The starting design was an antibody Fv set against an ArsR-family DNA-binding transcriptional regulator from Acetoanaerobium noterae. All structures and binding effects described here were computed rather than measured, and may be mistaken.

Target sequence: MDSNTPTSTVLKPDKYNHLSKVCKALSSPKRLLIIDLICDGPKPVEKIANRSGMTIANTSQHLQTLLEAKFVKFEKKGLYSIYRLSNPAVENILHNIQDL

Starting design: VH: QVQLQQSDAELVKPGASVKISCKASGYGSLRLVIHWAKQKPEQGLEWIGYITLYSGETKYNEKFKGKATLTADKSSSTAYMQLNSLTSEDSAVYFCKRSESAHWGQGTTLTVSS VL: DIQMTQSPASLSVSVGETVTITCRASENVDIDLAWYQQKQGKSPQLLVYAIQVLEDGVPSRFSGSGSGTQYSLKINSLQSEDFGSYYCQHDNSLPWTFGGGTRLEIK

Predicted complex (target, then binder):
């Protein structure tokens, strides 16, 4: 009997909370489109909404979800909120998923 | 960090055709749209058209229909522009550009000379 | 097609001067206006997008402004590296069109 083996085989799911949020953020065609649009460079919310065919309000809601999952970040520049990818690795995720 | 590498300068005779390449490397939009532009010496830039490398979808500036043909090789991430029936008016620097990104290719100089 | 009328066509100025380049669109291009710098023999480099937002790494002496059909690029306290050509461009619709350019030369 291995005395260093835990008595429980149940794994704790709490370390997967962030990963689950990341996966949920990617589970929307609209949010995937938004990420793809931003891959070409930073954009104000108005341009993202225009290019995706959504309202500014709906676009902002999706961007908030992406922000919370750390796919995007933004900066206020004058009257505009400019969104960009938080990390170049985000592009890698999209391309890797595409190849599945 | 998208990189766009264009083919070398070309010197060709009137009436010939030429094929200019633009190879994309690095990551970027999954749509992978390549635009082309023409710049004659001491003149502004003119948009020629685009190709989506995925699907081969193209759109042309009306001024260049019949002159330019855009194609792509998805497996090598390379866009091509063929220019037909060359004249001295086609002598220019040609640029490729990734969609709305800040990144341009280095340009390909075409010289059409008798 | 949206026409972009850029002025002046050229300027001869000294280091330290302030320059304003203007671009008029034949139609409202909304937020879809950019400014490029091009050095001789090089590809265009993005300076400003969305009318007034500086591209990363662009010095704060550059600024964009405008609305409707009238847009400007201002360069404060010119440096020697600022000489070259400047173009406005819209991507509101296809075809994309560019201004005729402004050559900025050392006096």
């Amino acid at each position: 009997m291995d005395s260093n083996t835990p008595t429980s085989t149940v794994l704790k799911p709490d370390k997967y909370n962030h990963l689950s949020k990341v996966c949920k953020a990617l589970s929307s065609p609209k949010r995937l489109l938004i990420i793809d649009l931003i891959c070409d460079g930073p954009k104000p919310v108005e341009k993202i909404a225009n290019r995706s065919g959504m309202t500014i309000a709906n676009t902002s809601q999706h961007l908030q979800t992406l922000l919370e999952a750390k796919f995007v970040k933004f900066e206020k520049k004058g009257l505009y909120s400019i969104y960009r990818l938080s990390n170049p690795a985000v592009e890698n995720i999209l391309h890797n998923i595409q190849d599945l | 960090q998208v990189q766009l590498q264009q083919s070398d300068a070309e010197l060709v005779k009137p009436g010939a055709s030429v094929k200019i390449s633009c190879k994309a490397s690095g990551y970027g939009s999954l749509r992978l749209v390549i635009h082309w532009a023409k710049q004659k010496p001491e003149q502004g830039l003119e948009w020629i058209g685009y190709i989506t490398l995925y699907s081969g979808e193209t759109k042309y500036n009306e001024k260049f229909k019949g002159k330019a043909t855009l194609t792509a090789d998805k497996s090598s991430s390379t866009a091509y522009m063929q220019l037909n029936s060359l004249t001295s008016e086609d002598s220019a620097v040609y640029f490729c550009k990734r969609s709305e990104s800040a990144h341009w290719g280095q340009g390909t100089t075409l010289t059409v000379s008798s | 097609d949206i026409q972009m009328t850029q002025s002046p066509a050229s300027l001869s100025v000294s280091v330290g001067e302030t320059v304003t380049i203007t671009c008029r669109a034949s139609e409202n291009v909304d937020i879809d206006l950019a400014w490029y710098q091009q050095k001789q023999g090089k590809s265009p480099q993005l300076l400003v997008y969305a009318i007034q937002v500086l591209e990363d790494g662009v010095p704060s002496r550059f600024s964009g402004s405008g609305s409707g059909t009238q847009y400007s690029l201002k360069i404060n306290s010119l440096q020697s590296e600022d000489f070259g050509s400047y173009y406005c461009q819209h991507d509101n619709s296809l075809p994309w069109t560019f201004g005729g350019g402004t050559r900025l030369e050392i006096k």

Numbering runs sequentially along each chain, and antibody residues are marked heavy or light. The first heavy loop lay against target helices, with heavy Tyr27 and Leu30 on a patch around target His95. The second light loop covered target Pro44, Tyr80 and Ile82. Salt bridges joined heavy Glu100 to target Lys43 and Arg51, light Asp32 and Asp91 to target Lys47 and Arg51, and light Asp56 to target Arg84. Each variant was built on the best design so far, called the working design.

The first variant put heavy E100D with light Y49K and L54G on the antibody, and predicted binding went far down. Heavy Glu100 had paired with target Lys43 and Arg51, while light Tyr49 and Leu54 had only grazed the surface. A shorter acid may have fallen short of its partners, and a lysine near target Arg84 may have been repelled, but the variant could not be placed reliably. It was dropped.

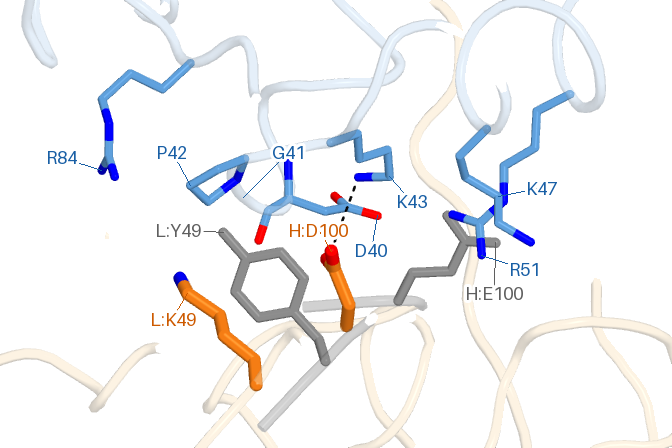
Heavy E100D and light Y49K are shown with old side chains in gray, new ones in orange, and target residues including Lys43, Arg51 and Arg84 in blue. Each close-up shows one of several predicted models, with close polar atoms joined by dashes; the description keeps to bonds found in a majority of the models.

Next came heavy S29M with light I51T and D56N, and modelled binding worsened sharply. Heavy Ser29 had rested against target Asp36, and light Ile51 had brushed target Tyr80. No dependable complex emerged. Crowding by methionine and loss of the charge that paired light Asp56 with target Arg84 were both plausible causes. The starting design stayed.

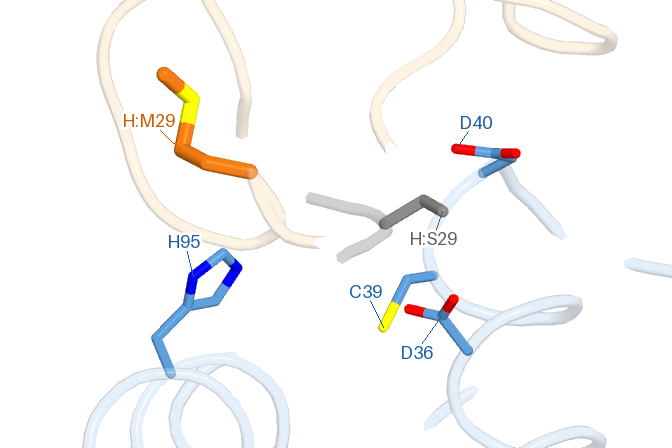
Heavy S29M is overlaid on the earlier pose, near target Asp36, Cys39, Asp40 and His95.

Relative to the working design, heavy Y27K and L30I made the antibody a better predicted binder. Heavy Lys27 still lay against target Glu91 and His95, though no longer Asn92, and its positive charge may have suited the glutamate. Heavy Ile30 stopped packing against target Asp36 but kept the backbone hydrogen bond to it, and still nestled against target Leu94, His95 and Gln98. New backbone hydrogen bonds linked heavy Ser29 to target Asp40 and heavy Glu100 to target Lys43. Neither mutation could be credited alone, and both entered the working design.

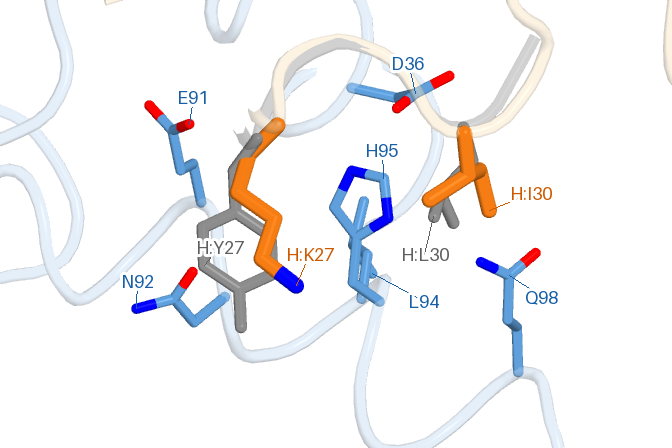
Heavy Y27K and L30I are shown with target Asp36, Glu91, Leu94, His95 and Gln98.

The antibody with heavy I30L and light I31L was a far weaker predicted hit than the working design. Heavy Ile30 had occupied the patch at target Leu94, and light Ile31 had touched target Pro44, Glu46 and Tyr80. Leucine branches farther from the backbone than isoleucine, so shape may have mattered. Yet the starting design had accommodated heavy Leu30, and this variant gave no trustworthy structure to explain the fall. It was discarded.

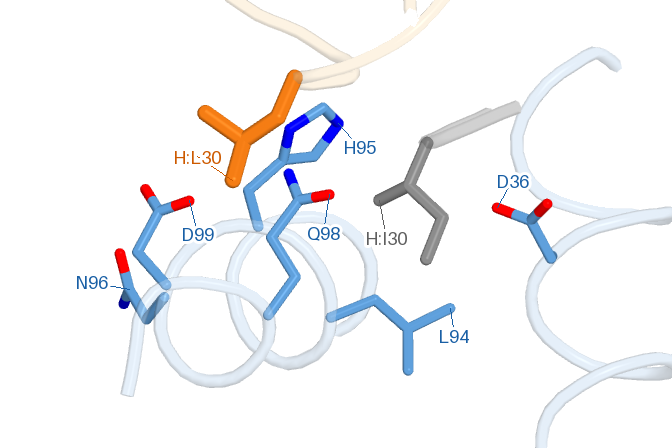
Heavy I30L is laid onto the earlier pose, beside target Asp36, Leu94, His95 and Gln98.

With heavy K27Y and G28S, engagement with the target was expected to fade greatly. The tyrosine touched target His95 but not Glu91, and the serine lacked the backbone hydrogen bond that heavy Gly28 had made to His95. Heavy Ile30 also came away from that histidine, and contacts gained elsewhere did not compensate. Glycine may have allowed a close approach that a side chain hindered. Neither mutation was kept.

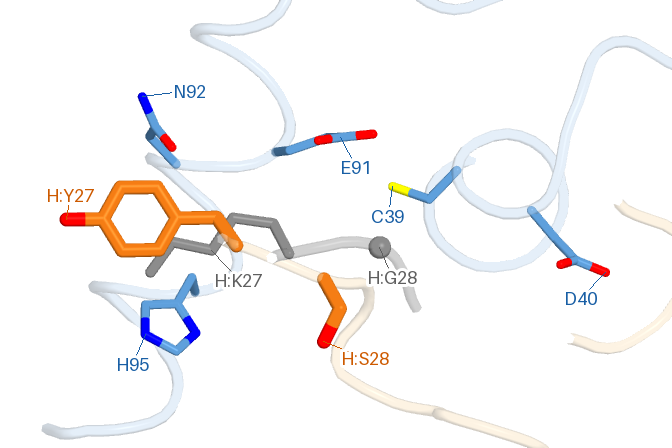
Heavy K27Y and G28S are shown with target Asp40, Glu91, Asn92 and His95.

For the variant with light D32E and V53I, computed affinity was similar to that of the working design. The longer light Glu32 kept the salt bridge to target Lys47 and added a hydrogen bond to Asn50. Light Ile53 stayed on target Ile82 and traded Lys77 for Pro44 and Tyr80. Meanwhile, light Asp91 lost its backbone hydrogen bond to target Arg51. The new contacts brought no clear net benefit, so the working design stood.

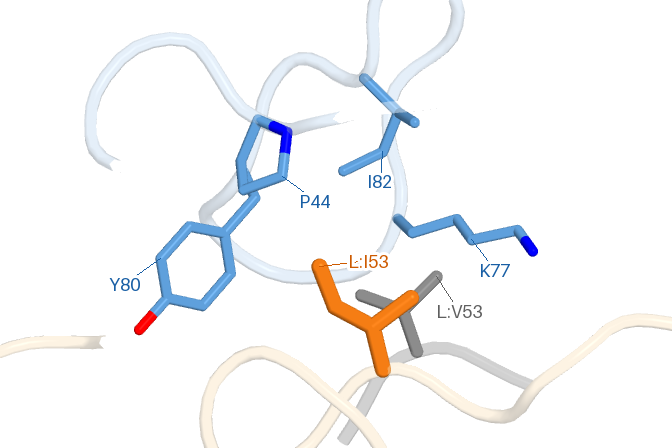
Light V53I is shown among target Pro44, Lys77, Tyr80 and Ile82.

Heavy V33A and S99N on the antibody left predicted binding about flat. Heavy position 33 had no steady hold on the target before or after. Heavy Asn99, unlike the serine, packed against target Asp40 and hydrogen-bonded to it. However, the backbone bonds from heavy Ser29 to target Asp40 and from heavy Glu100 to target Lys43 disappeared, perhaps cancelling the gain. The pair was not carried forward.

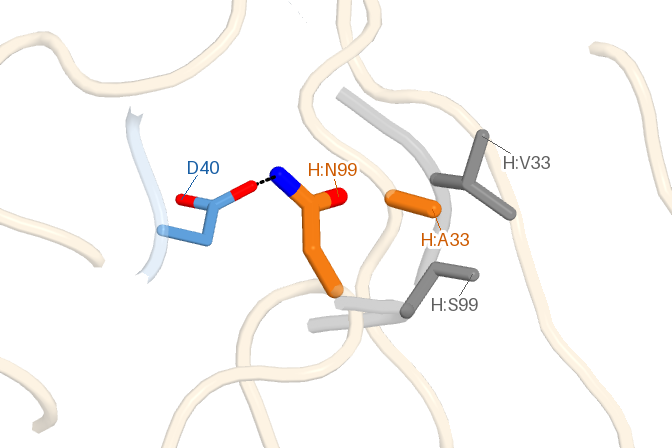
Heavy S99N and V33A are shown with target Asp40.

When the mutations were heavy R98K and light D91Y, modelled binding worsened severely. Heavy Arg98 had formed a salt bridge with target Asp40, and light Asp91 had bridged target Lys47 and Arg51. Lysine preserves charge with a different reach, whereas tyrosine replaces a small acid with a bulky neutral ring. Either could have disturbed the pairing, but the variant's placement was uncertain. It was set aside.

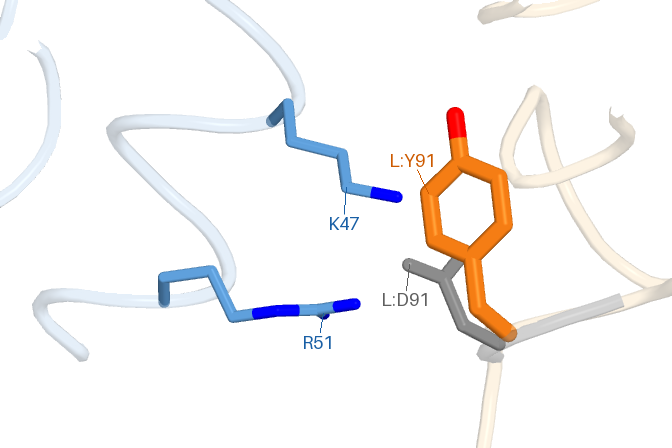
Light D91Y is superimposed on the earlier pose, beside target Lys47 and Arg51.

Compared with the working design, heavy R31A with light Y49V and D91Y made a much poorer predicted binder, again without a reliable structure. Heavy Arg31 and light Tyr49 had made only glancing contacts, so the recurring loss of light Asp91 and its salt bridges was the likeliest cause, though not an isolated one. Nothing was retained.

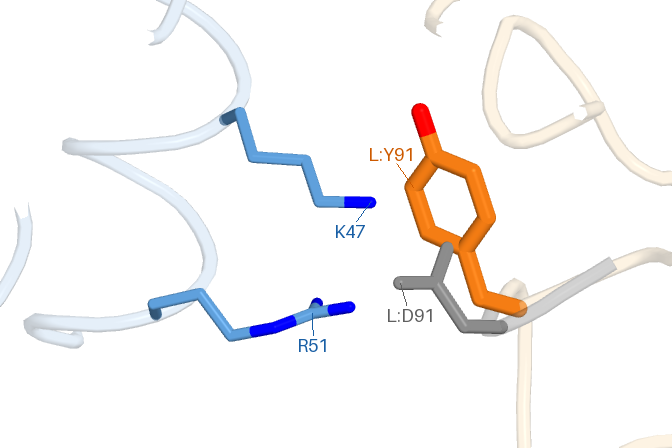
Light D91Y is drawn on the earlier pose with target Lys47 and Arg51.

The antibody with light Y49M and D91H was a weaker hit in the predictions. Light Met49 settled against target Pro42, which the tyrosine had only skimmed. Light His91 touched and hydrogen-bonded to target Lys47, but the salt bridges to Lys47 and Arg51 were gone. A mostly neutral histidine seemed only a partial substitute for an acid between these basic residues. The working design was unchanged.

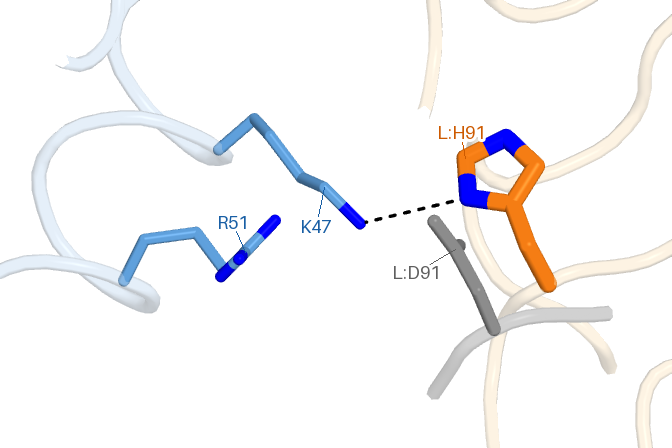
Light D91H is shown with target Lys47 and Arg51.

The light D91Y and N92K variant's engagement was predicted to fade steeply, and no binding arrangement could be trusted. Light Asn92 had made no lasting target contact, so suspicion again fell on removing the acid that faced target Lys47 and Arg51. This variant was also left behind.

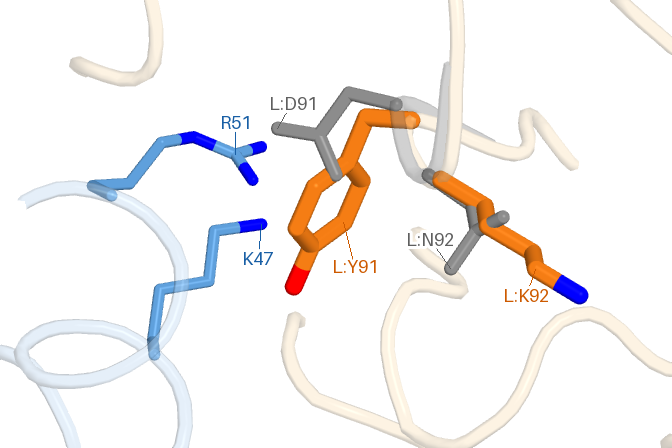
Light D91Y and N92K are overlaid on the earlier pose, near target Lys47 and Arg51.

For the variant with light D30G, D32E and V53I, computed affinity was higher. Light Glu32 paired with target Arg51 as well as Lys47 and hydrogen-bonded to Asn50, while light Ile53 again spread across target Pro44, Tyr80 and Ile82. Those two mutations had been neutral together on the same working design, so light D30G made the difference in this combination. Light position 30 had no steady target contact in either form, which suggested an indirect effect, perhaps through loop flexibility or less crowding of negative charge. All three joined the working design.

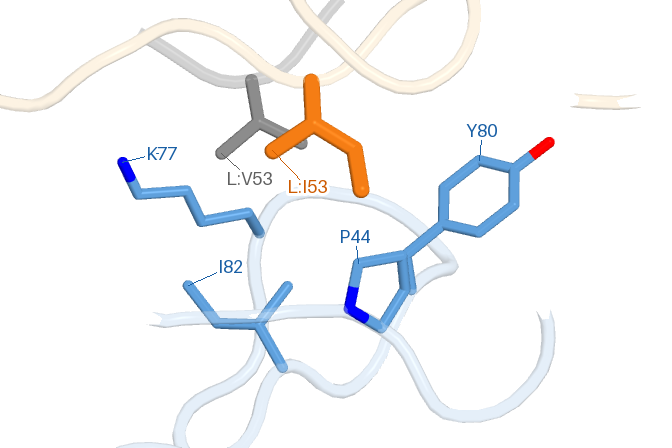
Light V53I is shown against target Pro44, Lys77, Tyr80 and Ile82.

Heavy K27L with light I31K and D91L sent predicted binding far down. Heavy Leu27 still rested on target Glu91 and His95. The larger contact losses were in the light chain, where Lys31 lost touch with target Glu46 and Leu91 offered nothing in place of the salt bridges to target Lys47 and Arg51. This fitted a need for an acid at light position 91, although the other mutations may have contributed. None was adopted.

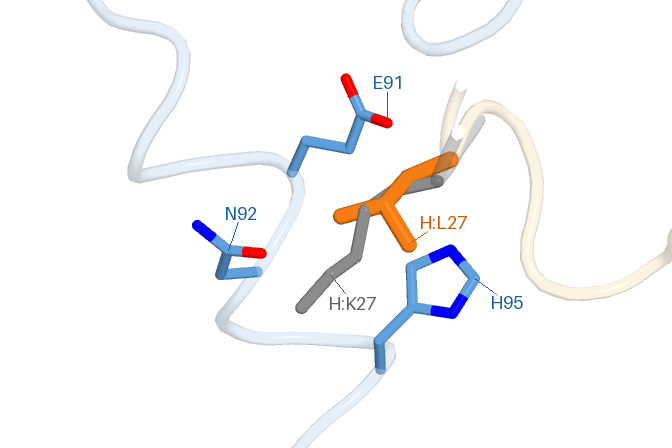
Heavy K27L is shown beside target Glu91, Asn92 and His95.

Then came heavy K27Y and I30L with light E32D, all returns to starting residues, and modelled binding worsened. Heavy Tyr27 and Leu30 regained their packing against target Asn92 and Asp36, respectively, but heavy Ser29 lost its hydrogen bonds to target Asp36 and Asp40. The shorter light Asp32 held target Lys47 but not Asn50 or Arg51. Extra packing apparently did not repay the lost polar contacts, and the working design remained.

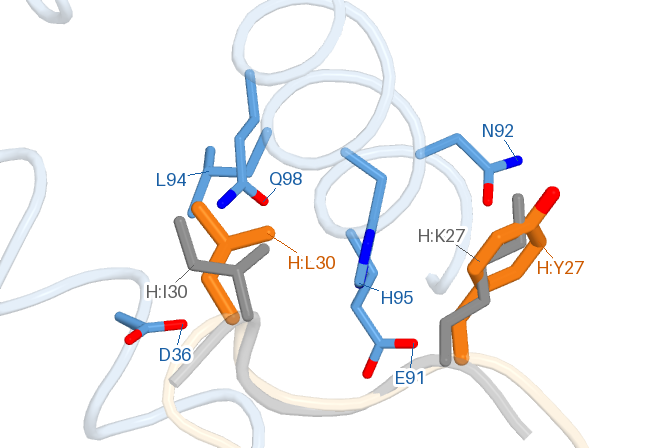
Heavy K27Y and I30L are shown with target Asp36, Glu91, Asn92, Leu94 and His95.

Relative to the working design, heavy S99N and light N92K yielded a better predicted binder. Heavy Asn99 again reached target Asp40 with packing and a hydrogen bond that the serine had lacked, and light Ala50 settled onto target Pro44. Heavy Ser29 and Arg98 gave up their bonds to target Asp40. Light Lys92, like the asparagine before it, made no stable contact. Since heavy S99N had been neutral in different company, the contacts did not fully explain the gain. Both mutations were carried forward.

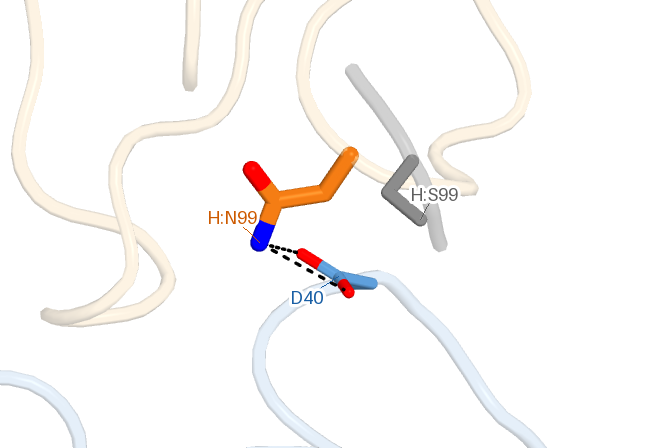
Heavy S99N is shown next to target Asp40.

The antibody with heavy G28A and light D56K was a far weaker predicted hit. Heavy Ala28 kept the backbone hydrogen bond to target His95, but heavy Ile30 slipped off that histidine, as it had in the variant carrying heavy Ser28. Light Lys56 put a positive charge where an acid had paired with target Arg84, and that salt bridge vanished along with the backbone bond from light Leu54 to target Lys77. Either mutation could have been costly, and neither was kept.

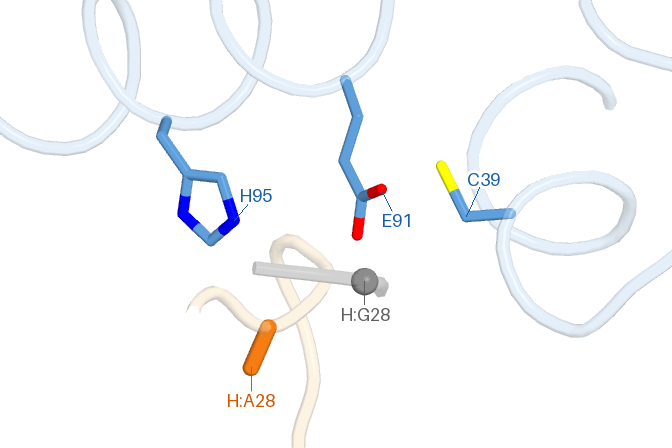
Heavy G28A is shown with target Cys39, Glu91 and His95.

The best design overall carried heavy Y27K, L30I and S99N with light D30G, D32E, V53I and N92K. It was predicted to bind far better than the starting design, and its interface was modelled with confidence.

Final design: VH: QVQLQQSDAELVKPGASVKISCKASGKGSIRLVIHWAKQKPEQGLEWIGYITLYSGETKYNEKFKGKATLTADKSSSTAYMQLNSLTSEDSAVYFCKRNESAHWGQGTTLTVSS VL: DIQMTQSPASLSVSVGETVTITCRASENVGIELAWYQQKQGKSPQLLVYAIQILEDGVPSRFSGSGSGTQYSLKINSLQSEDFGSYYCQHDKSLPWTFGGGTRLEIK

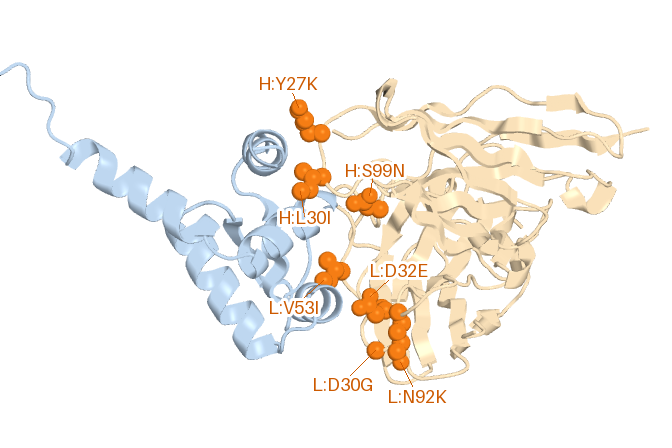
The whole final complex is shown with the target in pale blue, the antibody in pale orange, and side chains that differ from the start as orange spheres.

Against this target, the predictions favored acids facing the basic residues: aspartate at light 91 and glutamate at light 32 for target Lys47 and Arg51, and aspartate at light 56 for target Arg84. Around target Glu91, Leu94 and His95, they favored lysine at heavy 27, glycine at heavy 28 and isoleucine at heavy 30. The preferred design also offered a hydrogen-bonding amide at heavy 99 to target Asp40, and isoleucines at light 31 and 53 to the surface around target Tyr80, with glycine at light 30 apparently helping indirectly.

Most of these preferences came from combined mutations, so they are best read as a set. The predictions argued against adding a side chain at heavy 28, replacing the isoleucine at light 31, or neutralizing or reversing the charge at light 56. Their most consistent warning concerned light Asp91, since every variant that replaced it was predicted to bind less well.